The target is a phage baseplate plug family protein from Methylobacteriaceae, possibly just one domain of it. The site lies mostly on beta strands near its N-terminus, along with some loop residues.

Target sequence: MSVYTIALSGRPERFQVMLHSITYTFRLIYCDTDQGGWMLDIGDPQGTPILCGIPLLPGQNLIGQHQHLDIGGEGAGLYCKTVSGEPPNAFNLSDATLIFVEGGTDAAIG

Starting 67-residue minibinder: MRYSDVEFTNQRGERLTFDELRELGLSDEKIELGIRLVIENGFDRYILLFRDPKGNDQVVSISKKEN

Predicted starting complex, target first:
């Protein structure tokens, strides 16, 4: 099982990342509403949406309810970690990281 | 395609040279693809996740140099 720590710039950004040999487009945006916060959009290499509007909530597998999309390969997890354990606010995203967990044991077996 | 137009950083923010990327096991093809995506396609960063030859999990970010 591989675990990768992905630093965030602290600002809205659009970047590409290779997860389990597949390149995805990640976009981070801040939604300034009562129920808002930092949101993650995941798209294909061309930017076509796959899964959008994912709130950065620490302690949850951000793609866990979307396993049918096979983001990052079978059994993969994507997590947000913050220093406080609370969702990042508009000013402290740079203290947050994304944690990609590659599906190790299940992927290795088949 | 110009390697001098980008910088490479690890997960701790430390700069890496092209030779250090090769020693971590990255192919020239993957490095060049990442440079193209940043320079030509307007992404802020291209991020590579991989296991190096020593078995360590590595994160390398490719981004434009600030000049």

The binder's second strand and the loop before it ran alongside target residues Arg14 to Met18, while its third strand met the target's Ser2 to Tyr4. Every structure and binding effect here, however believable, was computed rather than measured. Each variant was built on, and compared with, the best design so far, the incumbent.

The first variant had tyrosine in place of Asn41 and threonine in place of Arg45, and its predicted binding was much weaker. No reliable complex emerged. The binder's Arg45 had formed a salt bridge with the target's Glu13, hydrogen-bonded to its Ala7 backbone and lain against its Phe15. Short, neutral threonine probably could not replace that, although the mutation at 41 may have contributed.

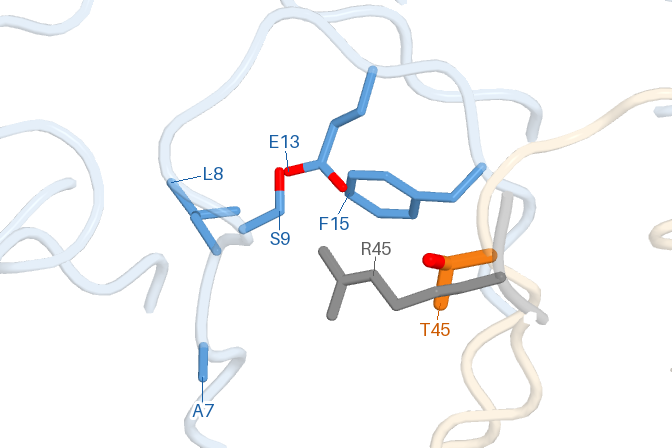
Threonine in place of Arg45 near target Ala7, Glu13 and Phe15, with the old side chain gray, the new one orange and target residues blue. These views use one predicted model apiece and draw its polar contacts as dashes; only those that persist from model to model count as bonds in the text.

Valine in place of Ile47, with isoleucine in place of Val59, was computed to be unfavorable. The smaller valine still touched the target's Phe15 and Val17, and isoleucine reached its Thr5 as well as Tyr4. Binder Asp57 lost its hydrogen bond to the target's Val3 backbone, but other contacts appeared, so the cause was unclear.

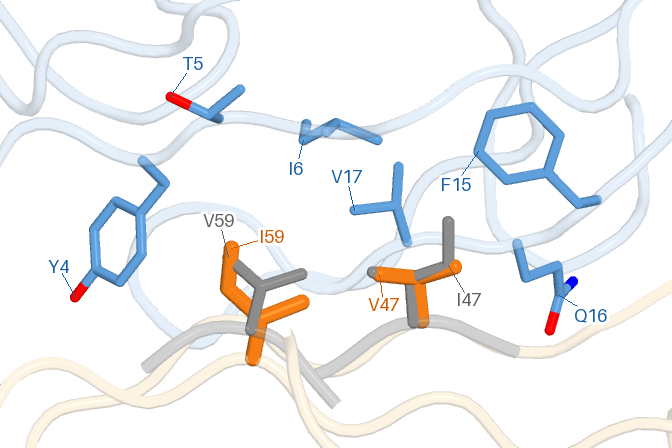
Valine in place of Ile47 and isoleucine in place of Val59, with target Tyr4, Thr5, Phe15 and Val17.

With glutamine in place of Asp44 and histidine in place of Asp57, predicted binding was weaker. Glutamine removed a negative charge close to the target's Glu13, but gave up the side-chain hydrogen bond to its Arg14 backbone. Histidine likewise lost the bond to the target's Val3 backbone. Either loss may have outweighed the relief of repulsion.

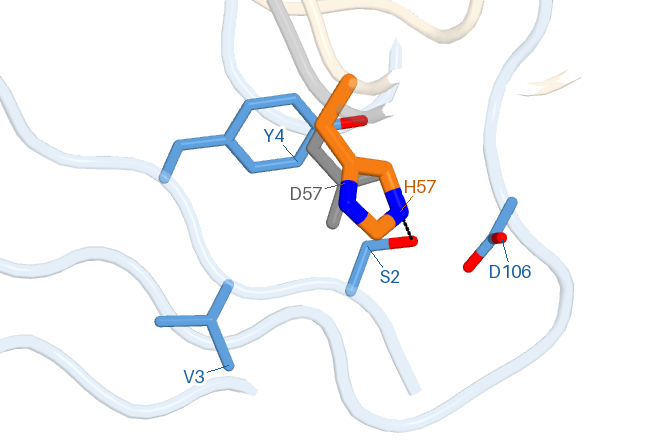
Histidine in place of Asp57, with target Ser2, Val3 and Tyr4.

Lysine in place of Tyr46 and phenylalanine in place of Leu49 made the design far less likely to bind, by the model, which could not place it with confidence. Tyr46 had rested on the target's Gln16, and Leu49 had sat among its hydrophobic Tyr4, Ile6, Val17 and Phe100. A rigid ring might have crowded that cluster, but this pair could not separate the two mutations.

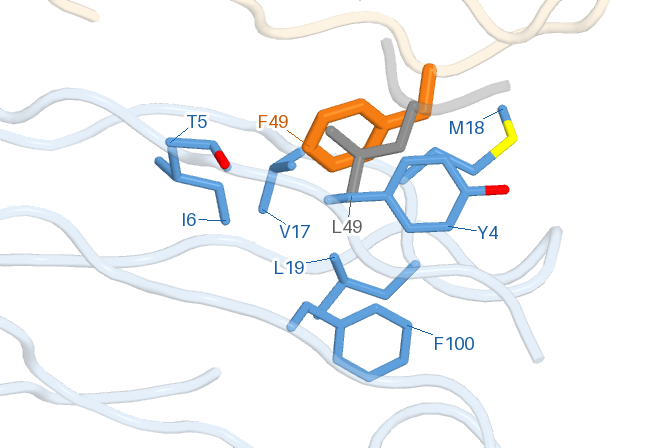
Phenylalanine in place of Leu49, with target Tyr4, Ile6, Val17 and Phe100.

Serine in place of Asp44, together with glutamate in place of Asp57, was predicted to be harmless, leaving the incumbent unchanged. Serine hydrogen-bonded to the target's Glu13 and kept the bond to its Arg14 backbone. Glutamate lost the bond to target Ser2 but kept the one to the Val3 backbone. Unlike glutamine and histidine, these side chains preserved their grip on the target's main chain, which may explain the difference.

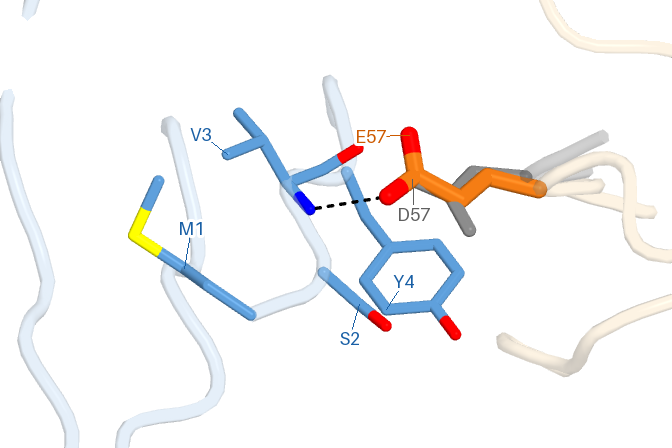
Glutamate in place of Asp57, with target Ser2, Val3 and Tyr4.

Next came leucine in place of Gln11, valine in place of Arg45 and isoleucine in place of Phe50, a combination computed to be strongly unfavorable. Its pose was too uncertain to read. Binder positions 11 and 50 had only grazed the target, so the missing salt bridge from 45 was the obvious suspect, though changes to the binder's own fold were also possible.

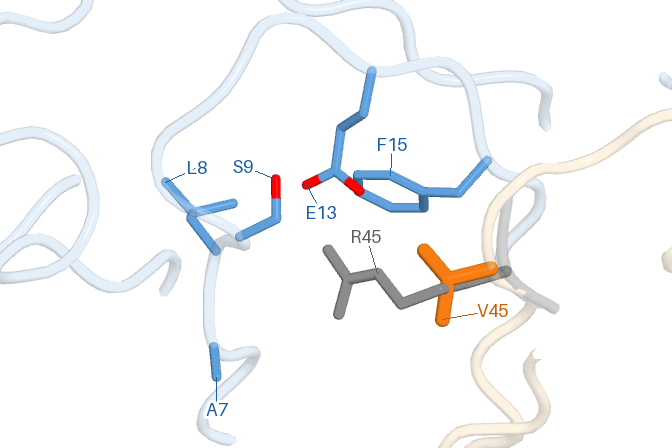
Valine in place of Arg45, overlaid on the earlier pose near target Ala7, Glu13 and Phe15.

Asparagine in place of both Phe43 and Asp57 left predicted binding about the same, and neither mutation was kept. At 43, the ring's packing across the target's Arg14, Phe15 and Gln16 was largely traded for hydrogen bonds to Arg14 and Gln16. At 57, asparagine reproduced aspartate's contacts, suggesting that hydrogen bonding mattered more there than charge.

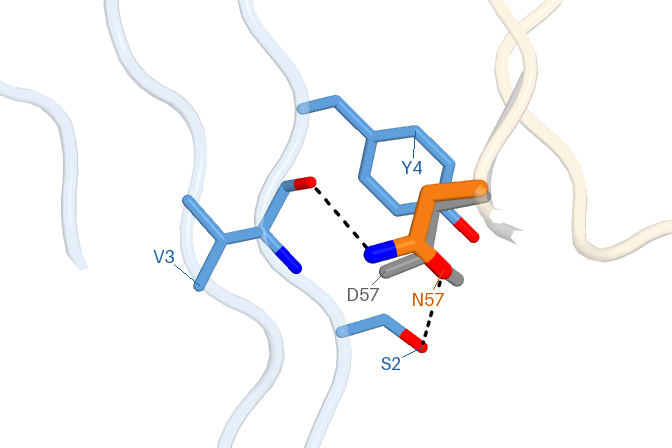
Asparagine in place of Asp57, with target Ser2, Val3 and Tyr4.

With glutamine in place of Leu37 and arginine in place of Tyr46, predicted binding was stronger, and this variant became the incumbent. Glutamine, on the binder's second helix, settled against the target's Gln16, which leucine had only brushed. Arginine kept tyrosine's packing on Gln16 and added hydrogen bonds to it and to target Thr23. Long polar side chains seemed to suit this polar patch, though the credit could not be divided.

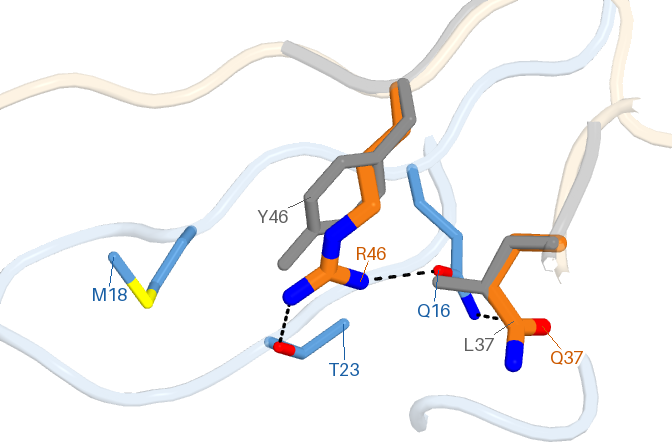
Arginine in place of Tyr46 and glutamine in place of Leu37, with target Gln16, Met18 and Thr23.

Phenylalanine in place of Arg45, paired with tyrosine in place of Phe50, was predicted to be very harmful. The model found no convincing arrangement. A ring at 45 might have packed on the target's Phe15, but it offered no charge for Glu13 and no donor for the Ala7 backbone. The added hydroxyl at 50 could also have played a part.

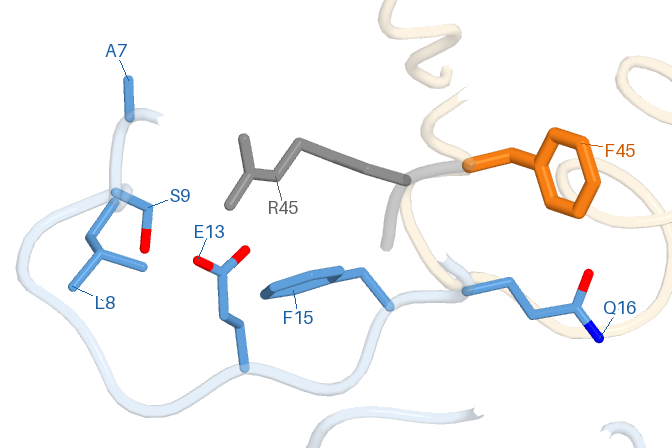
Phenylalanine in place of Arg45, overlaid on the earlier pose near target Ala7, Glu13 and Phe15.

Phenylalanine in place of Leu49, this time alone, gave far weaker predicted binding. In the incumbent, leucine was surrounded by the target's Tyr4, Ile6, Val17, Leu19 and Phe100, whereas the variant had no dependable pose. Both side chains are hydrophobic, so size or shape was the likely problem. This mutation could thus have accounted for the earlier result with lysine at 46.

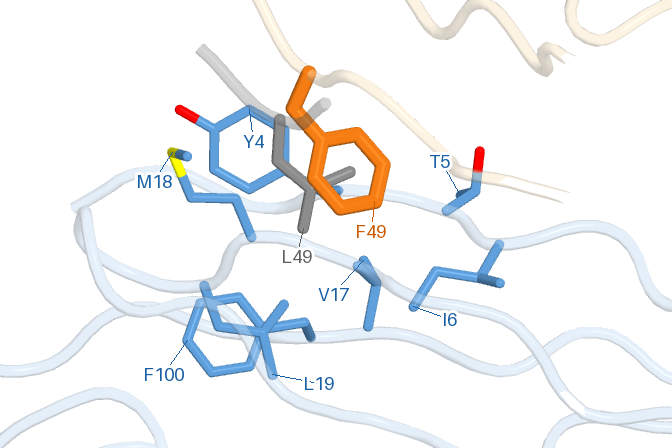
Phenylalanine in place of Leu49, with target Tyr4, Ile6, Val17, Leu19 and Phe100.

Tyrosine in place of Leu33 made the design much more likely to bind, by the model, and was carried forward. Leucine at this second-helix position had made no consistent contact with the target. The longer tyrosine hydrogen-bonded to the target's Gln16, and a backbone hydrogen bond appeared between binder Leu49 and target Met18. The new reach from the helix may have steadied the neighboring strand pairing.

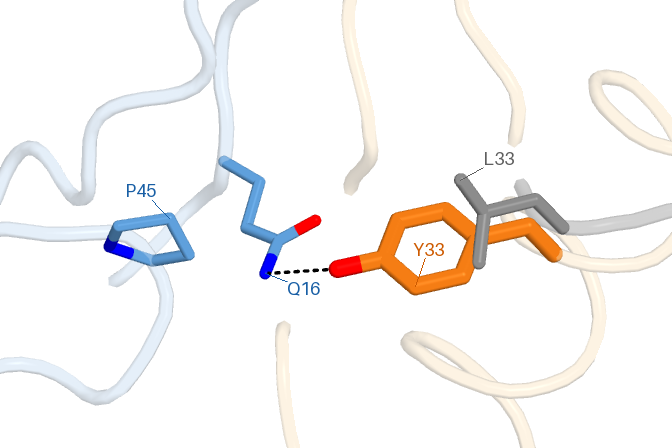
Tyrosine in place of Leu33, with target Gln16 and Pro45.

Serine in place of Phe50 was computed to be highly unfavorable. The binding mode became uncertain, even though the ring had only skimmed the target's Tyr4 and Met18. Those contacts did not explain so large an effect; perhaps Phe50 supported the binder's own core.

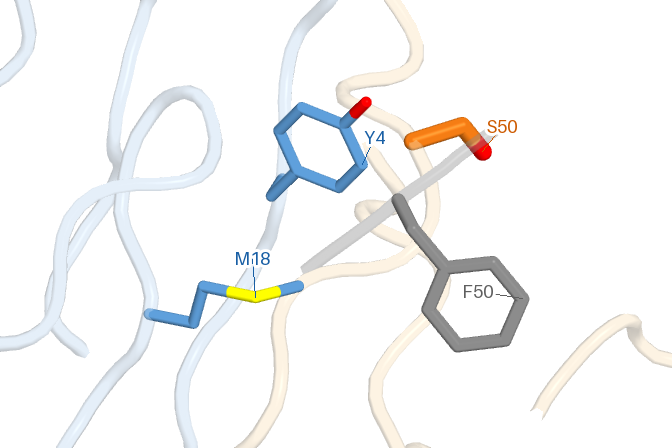
Serine in place of Phe50, overlaid on the earlier pose near target Tyr4 and Met18.

For glutamate in place of Arg45, predicted binding was much weaker, with no trustworthy complex. The mutation removed the salt-bridge partner of the target's Glu13 and would have set a like charge beside it. As a single change, it showed that position 45 was sensitive in its own right.

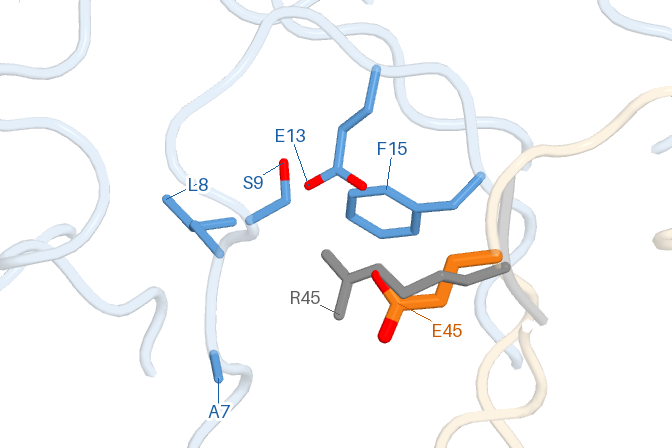
Glutamate in place of Arg45, overlaid on the earlier pose near target Ala7, Glu13 and Phe15.

Phenylalanine in place of Ile47 was predicted to be harmful. The ring reached the target's Ile6 while keeping Phe15 and Val17, and binder Asp57 regained its bond to the target's Val3 backbone. However, binder Arg45 came off target Phe15, and binder Leu48 and Leu49 lost their contacts with target Met18. The extra bulk seemed to disturb the strand on either side.

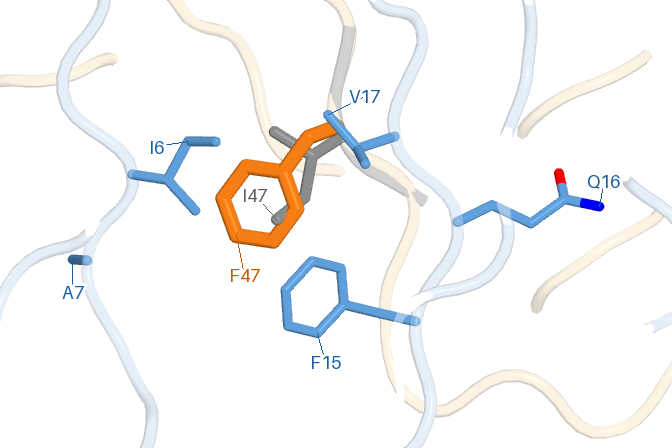
Phenylalanine in place of Ile47, with target Ile6, Phe15 and Val17.

With proline in place of Asp44, the design was far less likely to bind, by the model. Aspartate had hydrogen-bonded to the target's Arg14 backbone through both its side chain and its main chain, whereas proline hardly met Arg14. Proline has no backbone NH and restricts loop geometry, which probably undid this end of the pairing. A new hydrogen bond from binder Gln37 to target Gln16 did not compensate.

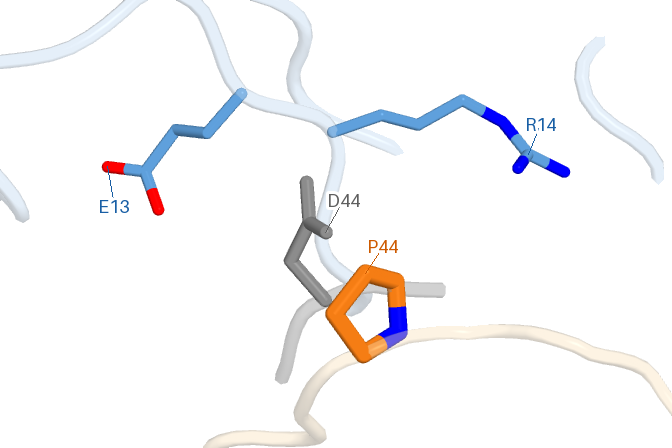
Proline in place of Asp44, with target Glu13 and Arg14.

Alanine in place of Gly42, leucine in place of Phe43 and tyrosine in place of Arg45 were together computed to be very unfavorable. No clear pose remained. Phe43 had covered the target's Arg14, Phe15, Gln16 and Thr25, and Gly42 may have helped the loop turn. No single mutation could be blamed, but losing the positive charge at 45 fitted the earlier pattern.

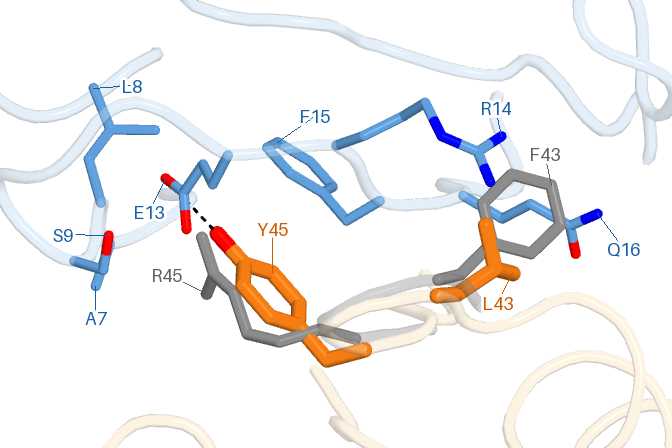
Tyrosine in place of Arg45 and leucine in place of Phe43, with target Glu13, Arg14, Phe15 and Gln16.

Lysine in place of Arg45, tyrosine in place of Arg46 and phenylalanine in place of Leu48 were predicted to be helpful, and all were kept. Lysine preserved arginine's contacts, including the salt bridge to target Glu13. The restored tyrosine gave up the hydrogen bond to target Gln16 but kept the one to Thr23, and packed on both and on Met18. Phe48 stayed against target Met18, now joined by binder Lys30. Fuller burial of that methionine may have driven the gain, though no mutation was isolated.

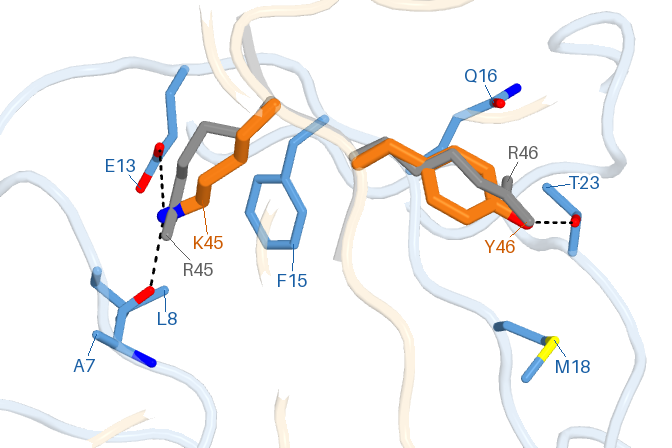
Lysine in place of Arg45 and tyrosine in place of Arg46, with target Glu13, Gln16, Met18 and Thr23.

That variant was the best overall, with a confidently modelled interface and far stronger predicted binding than the start. It carried Tyr33, Gln37, Lys45 and Phe48, with position 46 back at its original tyrosine. In this complex, Tyr33 packed on the target's Thr23 instead of hydrogen-bonding to Gln16.

Final sequence: MRYSDVEFTNQRGERLTFDELRELGLSDEKIEYGIRQVIENGFDKYIFLFRDPKGNDQVVSISKKEN

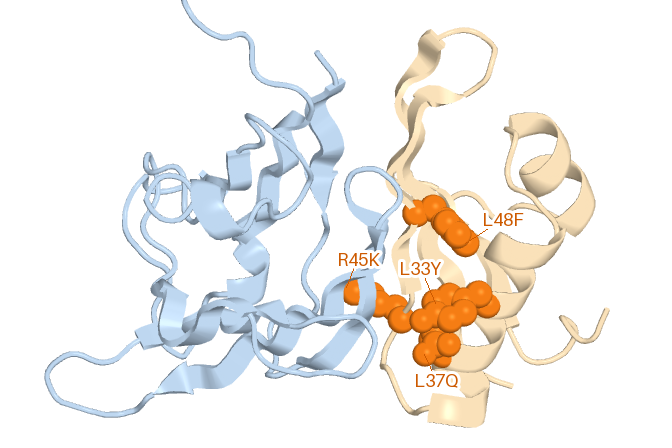
The final complex, with the target pale blue, the binder pale orange and side chains that differ from the start as orange spheres.

The predictions favored a binder that paired its backbone with the target's Arg14, Gln16 and Met18, through binder positions 44, 45 and 47. Position 45 called for a long, positive side chain, arginine or lysine, facing target Glu13. The target's hydrophobic patch around Tyr4, Ile6, Phe15 and Val17 was best met by isoleucine at 47 and leucine at 49. Around target Gln16, Met18 and Thr23, the model preferred large side chains able to pack or hydrogen-bond: tyrosine at 33 and, as parts of combined changes, glutamine at 37, tyrosine at 46 and phenylalanine at 48.

Binder positions 44 and 57 appeared to need polar groups that could reach the target's backbone, such as aspartate or serine at 44 and aspartate, asparagine or glutamate at 57. The predictions argued against a neutral or acidic residue at 45, phenylalanine at 47 or 49, proline at 44, and replacing Phe50, despite its slight contact with the target.